# Mutating a minibinder against a Kribbella toxin

The target was a type II toxin-antitoxin system PemK/MazF family toxin from Kribbella, possibly a single domain of it.

Target sequence: MSGPTEEVPAMSLLGVPVRRPAIQTAYWMPHELYDETDDRDHPVLVVSVDEVTRMAQVVTRTSNVGAGGPRAVSHPPEPQLQLDKPGWWRVFKRHHVPWVHFADEDVDVLGKIDAKTWERVLQALTGTEGPL

Starting 90-residue binder: MREERRRELERLRREFRRNPDIPLGPRLADIARRFGARQARGELSPRERARLRRHGYDPDEGLSDEEIRAYKRMRAYRHRVYELVHELLL

Computed backbone of the complex, before any changes:
């Protein structure tokens, strides 16, 4: 199933690949790369990209009912993005992730989420932490 | 500052190659222990299992405690390398 996935060109520094993350795009990411204290890998959604700091802000997806936390944004299964289960975006907690983490060999690009869910995520993020 | 970070990266790469058994700190050991518990409960996702296979492990037989620690140590090492590379990008 070839859904279009926006592919951001990778670059390399001292043999370590670096990739600019794409906004509105989901990735599957090992937990160490966004939160060392988590014990499970999750899909993450890029909600902002900072060109100066070379960081992105992401929120995680959970499929555990009730684990979405305050203002969680539901997102039905979307198999084209390899999101086979119903889930919720945990907008109450953003993670700050360096661009270099997005090129790790264990990170998979899942794809851009639909505009309606994206709008709901943006609305839910208003007032949760600092600016995007 | 950039030259110093570059030298630090080179030292880390050398150190990791020379001493692959560098012990995990208490936090990383706890992470490895929790991973082992998830494995014992059959809770590793298909993506986690595929990733383990890419790194040469057999999740169908399960990873031993030593294999879990080695895997998590390698991921911790990568994380440290990425911190240094990120600082060089700034």
């Amino acid at each position: 199933m070839s859904g279009p996935t926006e592919e951001v060109p990778a670059m390399s520094l001292l043999g370590v690949p670096v990739r600019r993350p794409a906004i509105q795009t989901a990735y599957w990411m090992p937990h160490e790369l966004y939160d060392e204290t988590d014990d499970r890998d999750h899909p993450v959604l890029v909600v902002s990209v900072d060109e100066v700091t070379r960081m992105a802000q992401v929120v995680t997806r959970t499929s555990n009912v009730g684990a979405g936390g305050p203002r969680a944004v539901s997102h039905p299964p979307e198999p084209q993005l390899q999101l086979d289960k119903p889930g919720w975006w945990r907008v109450f907690k953003r993670h700050h992730v360096p661009w270099v983490h997005f090129a790790d060999e264990d990170v998979d690009v899942l794809g851009k989420i639909d505009a309606k869910t994206w709008e709901r995520v943006l609305q839910a993020l208003t007032g949760t932490e600092g600016p995007l | 500052m950039r030259e110093e970070r570059r030298r630090e990266l080179e030292r880390l790469r050398r150190e990791f190659r020379r001493n692959p058994d560098i012990p995990l700190g208490p936090r990383l050991a706890d992470i490895a222990r929790r991973f082992g518990a998830r494995q014992a409960r059959g809770e590793l996702s298909p993506r986690e299992r595929a990733r383990l296979r890419r790194h040469g492990y057999d999740p169908d037989e399960g990873l031993s405690d030593e294999e879990i620690r080695a895997y998590k140590r390698m991921r911790a090492y990568r994380h440290r390398v990425y911190e240094l590379v990120h600082e060089l990008l700034l």

All structures and outcomes here were computed, not measured.

## Design 1

With arginine 47 to glutamate, arginine 51 to leucine and arginine 78 to tyrosine, predicted binding got far worse than in the template, the best design so far. No reliable pose emerged. Binder Arg47 and Arg51, in helix 3, had formed salt bridges with target Asp108 and Asp41, and Arg78, in helix 4, with target Asp104, Glu105 and Asp106. Stripping positive charge from opposite this acidic surface was probably the trouble.

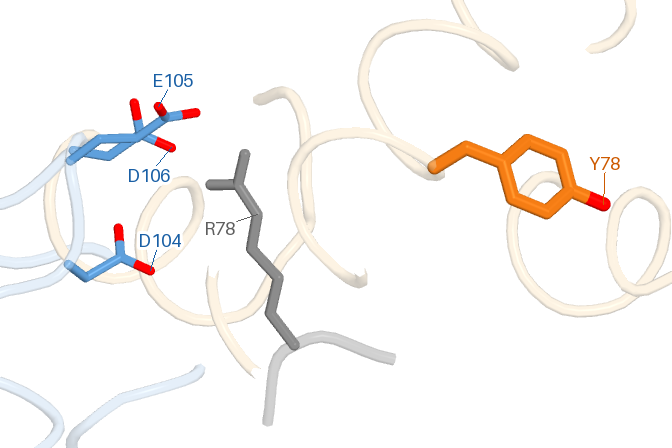
Arginine 78 to tyrosine, overlaid on the earlier pose near target Asp104, Glu105 and Asp106, with the old side chain gray, the new orange and target residues blue. Only one of the repeated predictions is pictured each time, with dashes for its possible hydrogen bonds; only those that persist from model to model count as bonds in the text.

## Design 2

The variant with arginine 47 to glutamate, arginine 75 to tyrosine and leucine 88 to arginine was predicted to bind far worse, again without a dependable pose. Binder Arg75 had paired with target Glu32, and Leu88 had rested against target Leu13. Glu47 might have repelled target Asp108, but none of the mutations was isolated.

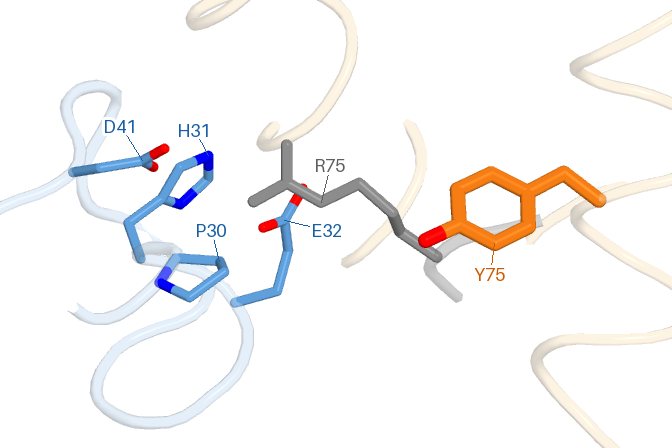
Arginine 75 to tyrosine, overlaid on the earlier pose near target Pro30, Glu32 and Asp41.

## Design 3

The binder was altered by arginine 78 to lysine, and its modelled grip stayed about the same. Lys78 kept the salt bridge to target Glu105 but lost those to Asp104 and Asp106. Retaining the charge apparently sufficed, even without arginine's broader head group.

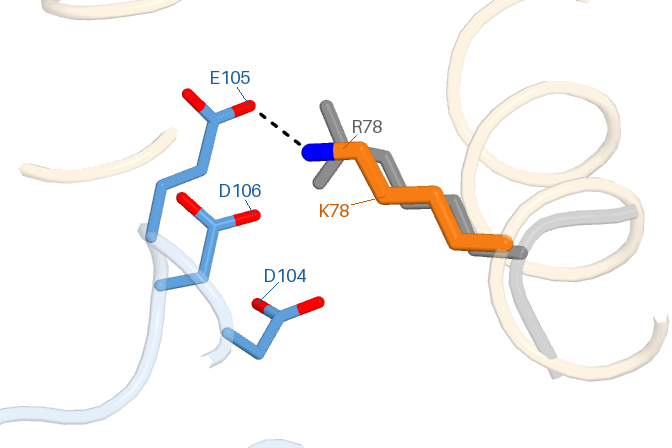
Arginine 78 to lysine beside target Asp104, Glu105 and Asp106.

## Design 4

In the variant combining lysine 72 to tryptophan, arginine 78 to lysine and valine 85 to isoleucine, predicted recognition improved, making this the new template. In helix 4, Trp72 traded polar links to target His31 and Glu32 for packing against His31. Lys78 paired with target Asp104 and Asp106, while Ile85 only grazed target Val100, where valine had also reached Leu13 and Val16. Binder His79 gained contact with target Glu32 and Leu33. Since Lys78 alone had been neutral, the gain probably involved Trp72, Ile85 or both.

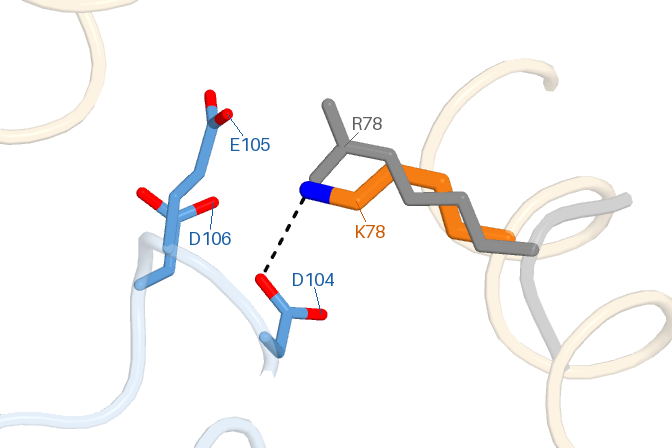
Arginine 78 to lysine near target Asp104, Glu105 and Asp106.

## Design 5

As a result of arginine 13 to isoleucine, predicted affinity was neither gained nor lost. This helix 1 arginine had no stable partner in the template. Isoleucine found target Met11, a chemically sensible pairing that brought no evident benefit.

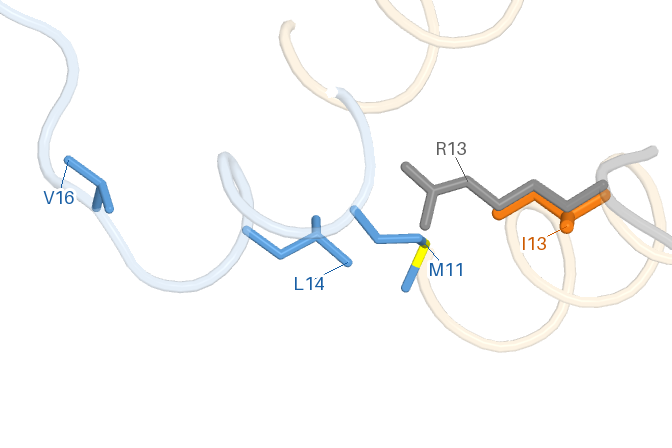
Arginine 13 to isoleucine near target Met11, Leu14 and Val16.

## Design 6

When it came to leucine 89 to valine, predicted binding stayed roughly where it was. Leu89, at the end of helix 4, had leaned on target Val18. The shorter valine lost that contact, which therefore seemed dispensable.

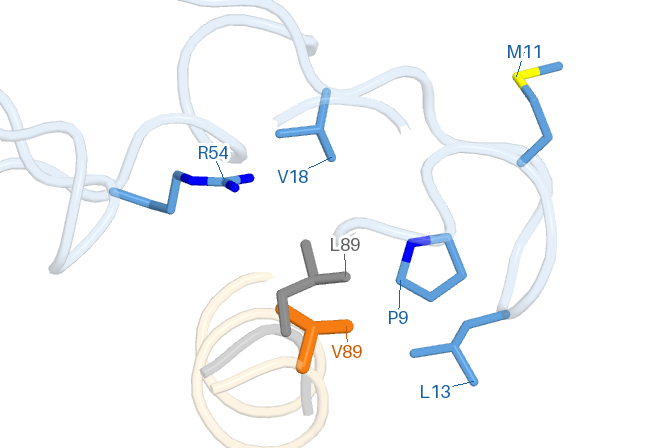
Leucine 89 to valine near target Met11, Leu13 and Val18.

## Design 7

According to the prediction, the variant with arginine 75 to glutamine and glutamate 83 to arginine bound much like the template. Gln75 gave up salt bridges to target Glu32 and Asp41 and only brushed Asp106, while Arg83 found no lasting partner. The pose shifted and binder Arg27 paired with target Glu36, perhaps offsetting the loss.

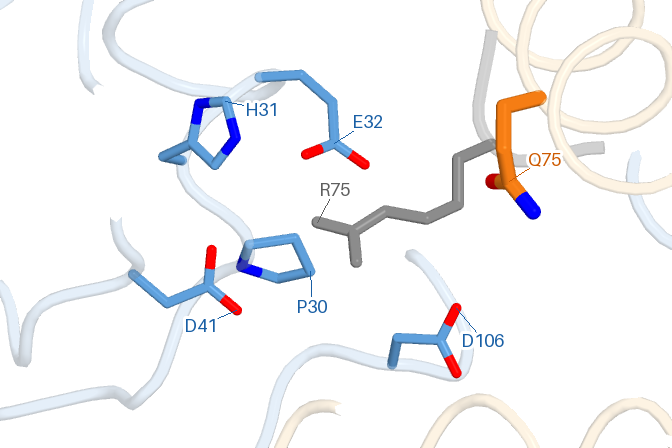
Arginine 75 to glutamine near target Glu32, Asp41 and Asp106.

## Design 8

The binder received glutamate 10 to valine and arginine 34 to glutamate, and its computed grip hardly changed. Position 10 stayed off the target. In helix 2, Glu34 lost arginine's salt bridge to target Asp39, suggesting that this pairing contributed little.

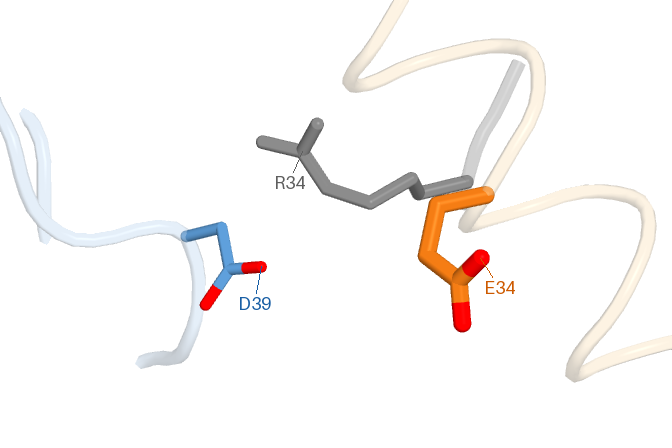
Arginine 34 to glutamate near target Asp39.

## Design 9

With arginine 27 to lysine and arginine 38 to lysine, modelled recognition about equalled the template's. In helix 2, Lys27 replaced a hydrogen bond to the backbone of target Glu36 with a salt bridge to its side chain. Lys38 left the like-charged target Arg40 and bonded to the backbone of Asp39. Both mutations preserved charge, which may explain the tolerance.

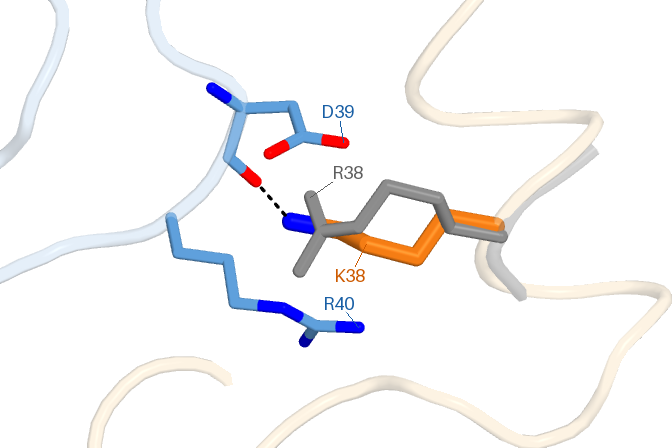
Arginine 38 to lysine near target Asp39 and Arg40, with the old binder overlaid on the new pose.

## Design 10

After glutamate 10 to leucine, arginine 47 to tyrosine and histidine 86 to methionine, predicted affinity fell sharply. The pose moved, and Leu10 made no steady contact. Tyr47 still lay against target Trp28 but lost arginine's hydrogen bond to Gln82 and salt bridge to Asp108. In helix 4, Met86 kept target Arg54 and Pro98 but exchanged Met55 for Val100. Either interface mutation could have done the damage.

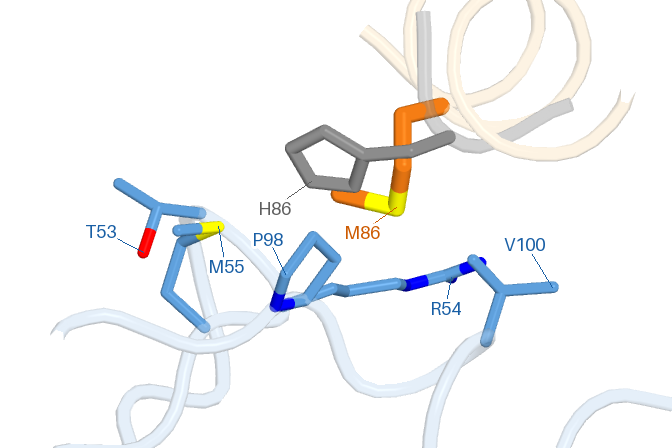
Histidine 86 to methionine near target Arg54, Met55, Pro98 and Val100.

## Design 11

When it came to tyrosine 71 to phenylalanine, predicted binding got better, and the mutation joined the template. Neither ring had steady contact with the target, so removing the hydroxyl from this helix 4 residue presumably acted indirectly. The pose shifted, and binder Arg27 gained a hydrogen bond to the backbone of target Glu32 and a salt bridge to Asp35, although binder Arg51 lost target Asp41.

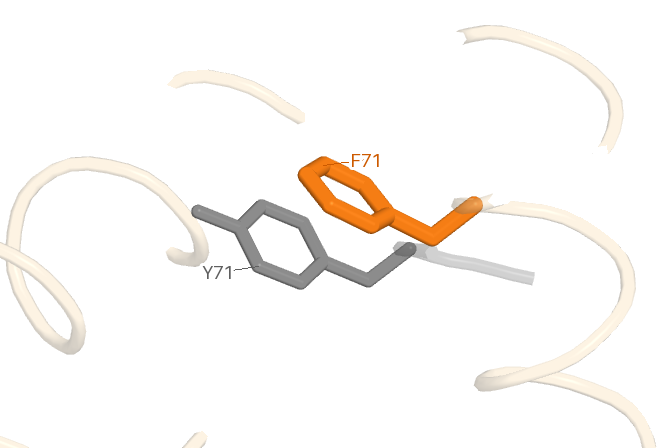
Tyrosine 71 to phenylalanine, with no target residue close enough to draw.

## Design 12

The methionine 74 to phenylalanine variant was predicted to bind about as well as the template. Neither side chain at this helix 4 position engaged the target, and the added ring offered no apparent advantage.

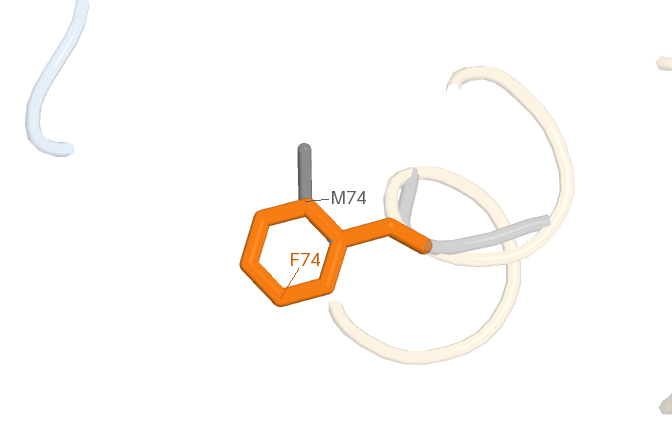
Methionine 74 to phenylalanine, with no target residue close enough to draw.

## Design 13

Helix 1 was altered by arginine 6 to isoleucine and phenylalanine 16 to tyrosine. The modelled grip tightened, and both were carried forward. Arg6 had touched target Leu13, whereas Ile6 only skimmed Leu14, and position 16 stayed clear of the target. Isoleucine suits such a nonpolar neighbourhood, but the contacts did not explain the gain.

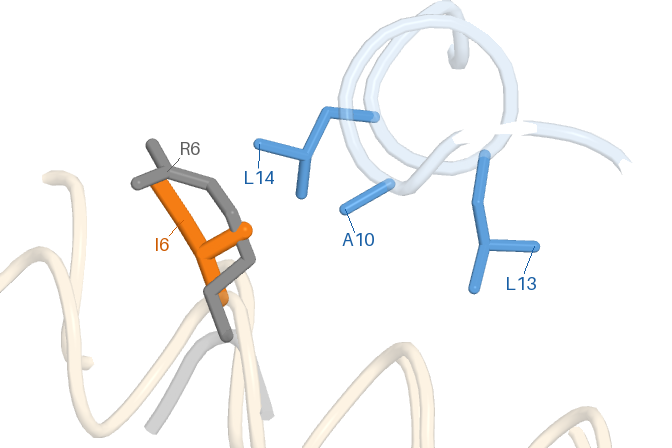
Arginine 6 to isoleucine near target Ala10, Leu13 and Leu14.

## Design 14

In the variant with glutamate 10 to lysine and arginine 27 to glutamate, predicted recognition was poorer, so the template stood. Lys10 had no target partner. Arg27 had packed against target Glu32 and bonded to its backbone, but Glu27 made only glancing contact with Glu36. An acid was probably unwelcome beside this acidic stretch.

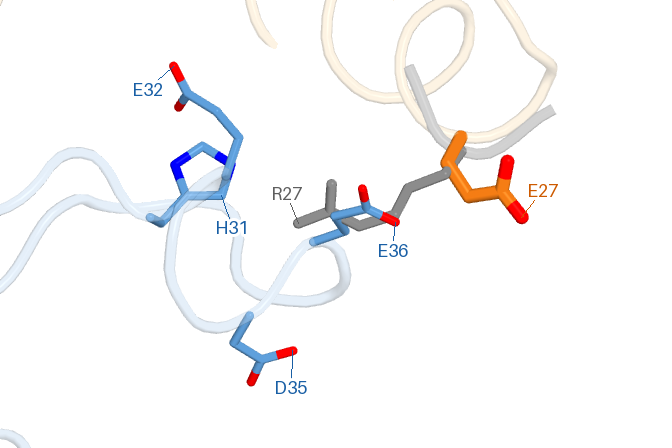
Arginine 27 to glutamate near target Glu32, Asp35 and Glu36.

## Design 15

As a result of tyrosine 82 to valine and histidine 86 to glutamate, much predicted affinity was lost. Binder Tyr82 had spanned target Val100, His101 and Asp104, hydrogen bonding to the last, while His86 had nestled against target Arg54, Met55 and Pro98. Both replacements reached only Val100. Removing the rings likely left helix 4 poorly seated.

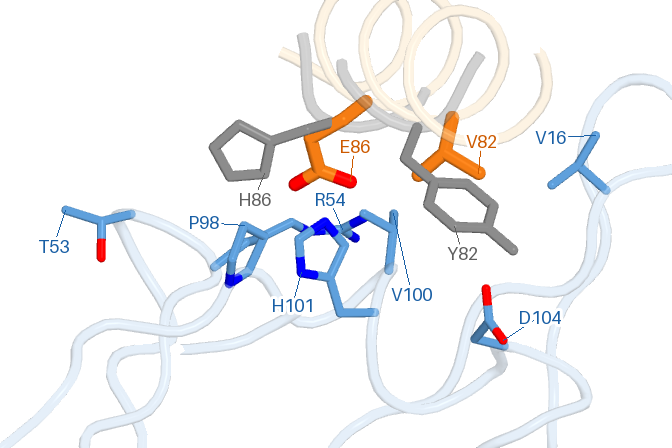
Tyrosine 82 to valine and histidine 86 to glutamate near target Arg54, Pro98, Val100, His101 and Asp104.

## Design 16

With leucine 9 to histidine and arginine 27 to histidine, predicted binding got worse, and neither was kept. His9 still touched target Leu14, though as a more polar partner. His27 lay against target Glu36 and lost arginine's hold on Glu32, perhaps because it was shorter and mostly uncharged.

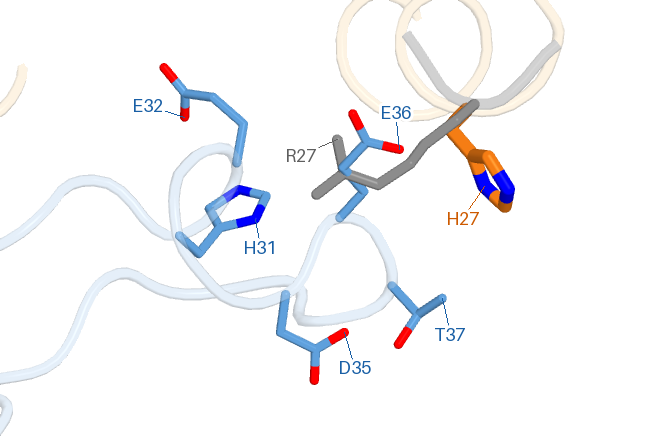
Arginine 27 to histidine near target Glu32, Asp35 and Glu36.

## The best design

Design 13 was the best overall, with a confidently modelled interface and far better predicted binding than the start. It carried Ile6, Tyr16, Phe71, Trp72, Lys78 and Ile85.

Final sequence: MREERIRELERLRREYRRNPDIPLGPRLADIARRFGARQARGELSPRERARLRRHGYDPDEGLSDEEIRAFWRMRAYKHRVYELIHELLL

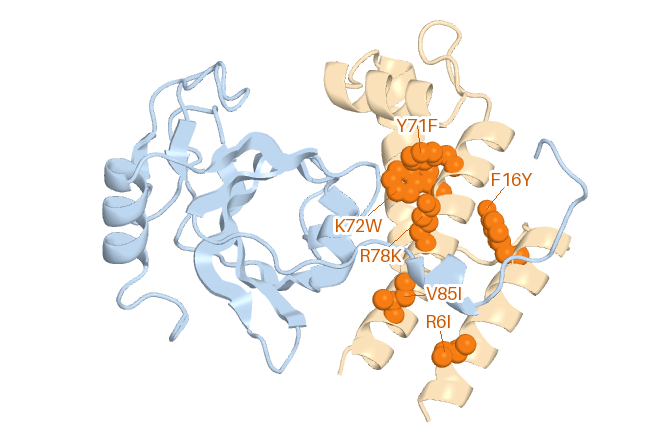
The final complex, with the target pale blue, the binder pale orange and side chains that differ from the start as orange spheres.

## What this target wants

The predictions favored positive charge facing the target's acidic residues: binder Arg47 against Asp108, Arg51 and Arg54 against Asp106, and arginine or lysine at 78 against the Asp104 to Asp106 loop. Binder His55 added hydrogen bonds to that loop, and a long, basic side chain seemed preferable at binder position 27, near target Glu32.

They also favored rings along helix 4, with Tyr82 against target Val100, His101 and Asp104, and His86 against target Arg54, Met55 and Pro98. Binder Trp72, beside target Glu32, and Ile85, among target Leu14, Val16 and Val100, arrived together in an improved design. Phe71 helped without direct contact, while binder positions 13, 34, 74 and 89 tolerated the substitutions tried.

The predictions argued against replacing binder Arg47, Tyr82 or His86, and against glutamate or histidine at 27. Each of those changes came with other mutations, so their individual costs remain inferences.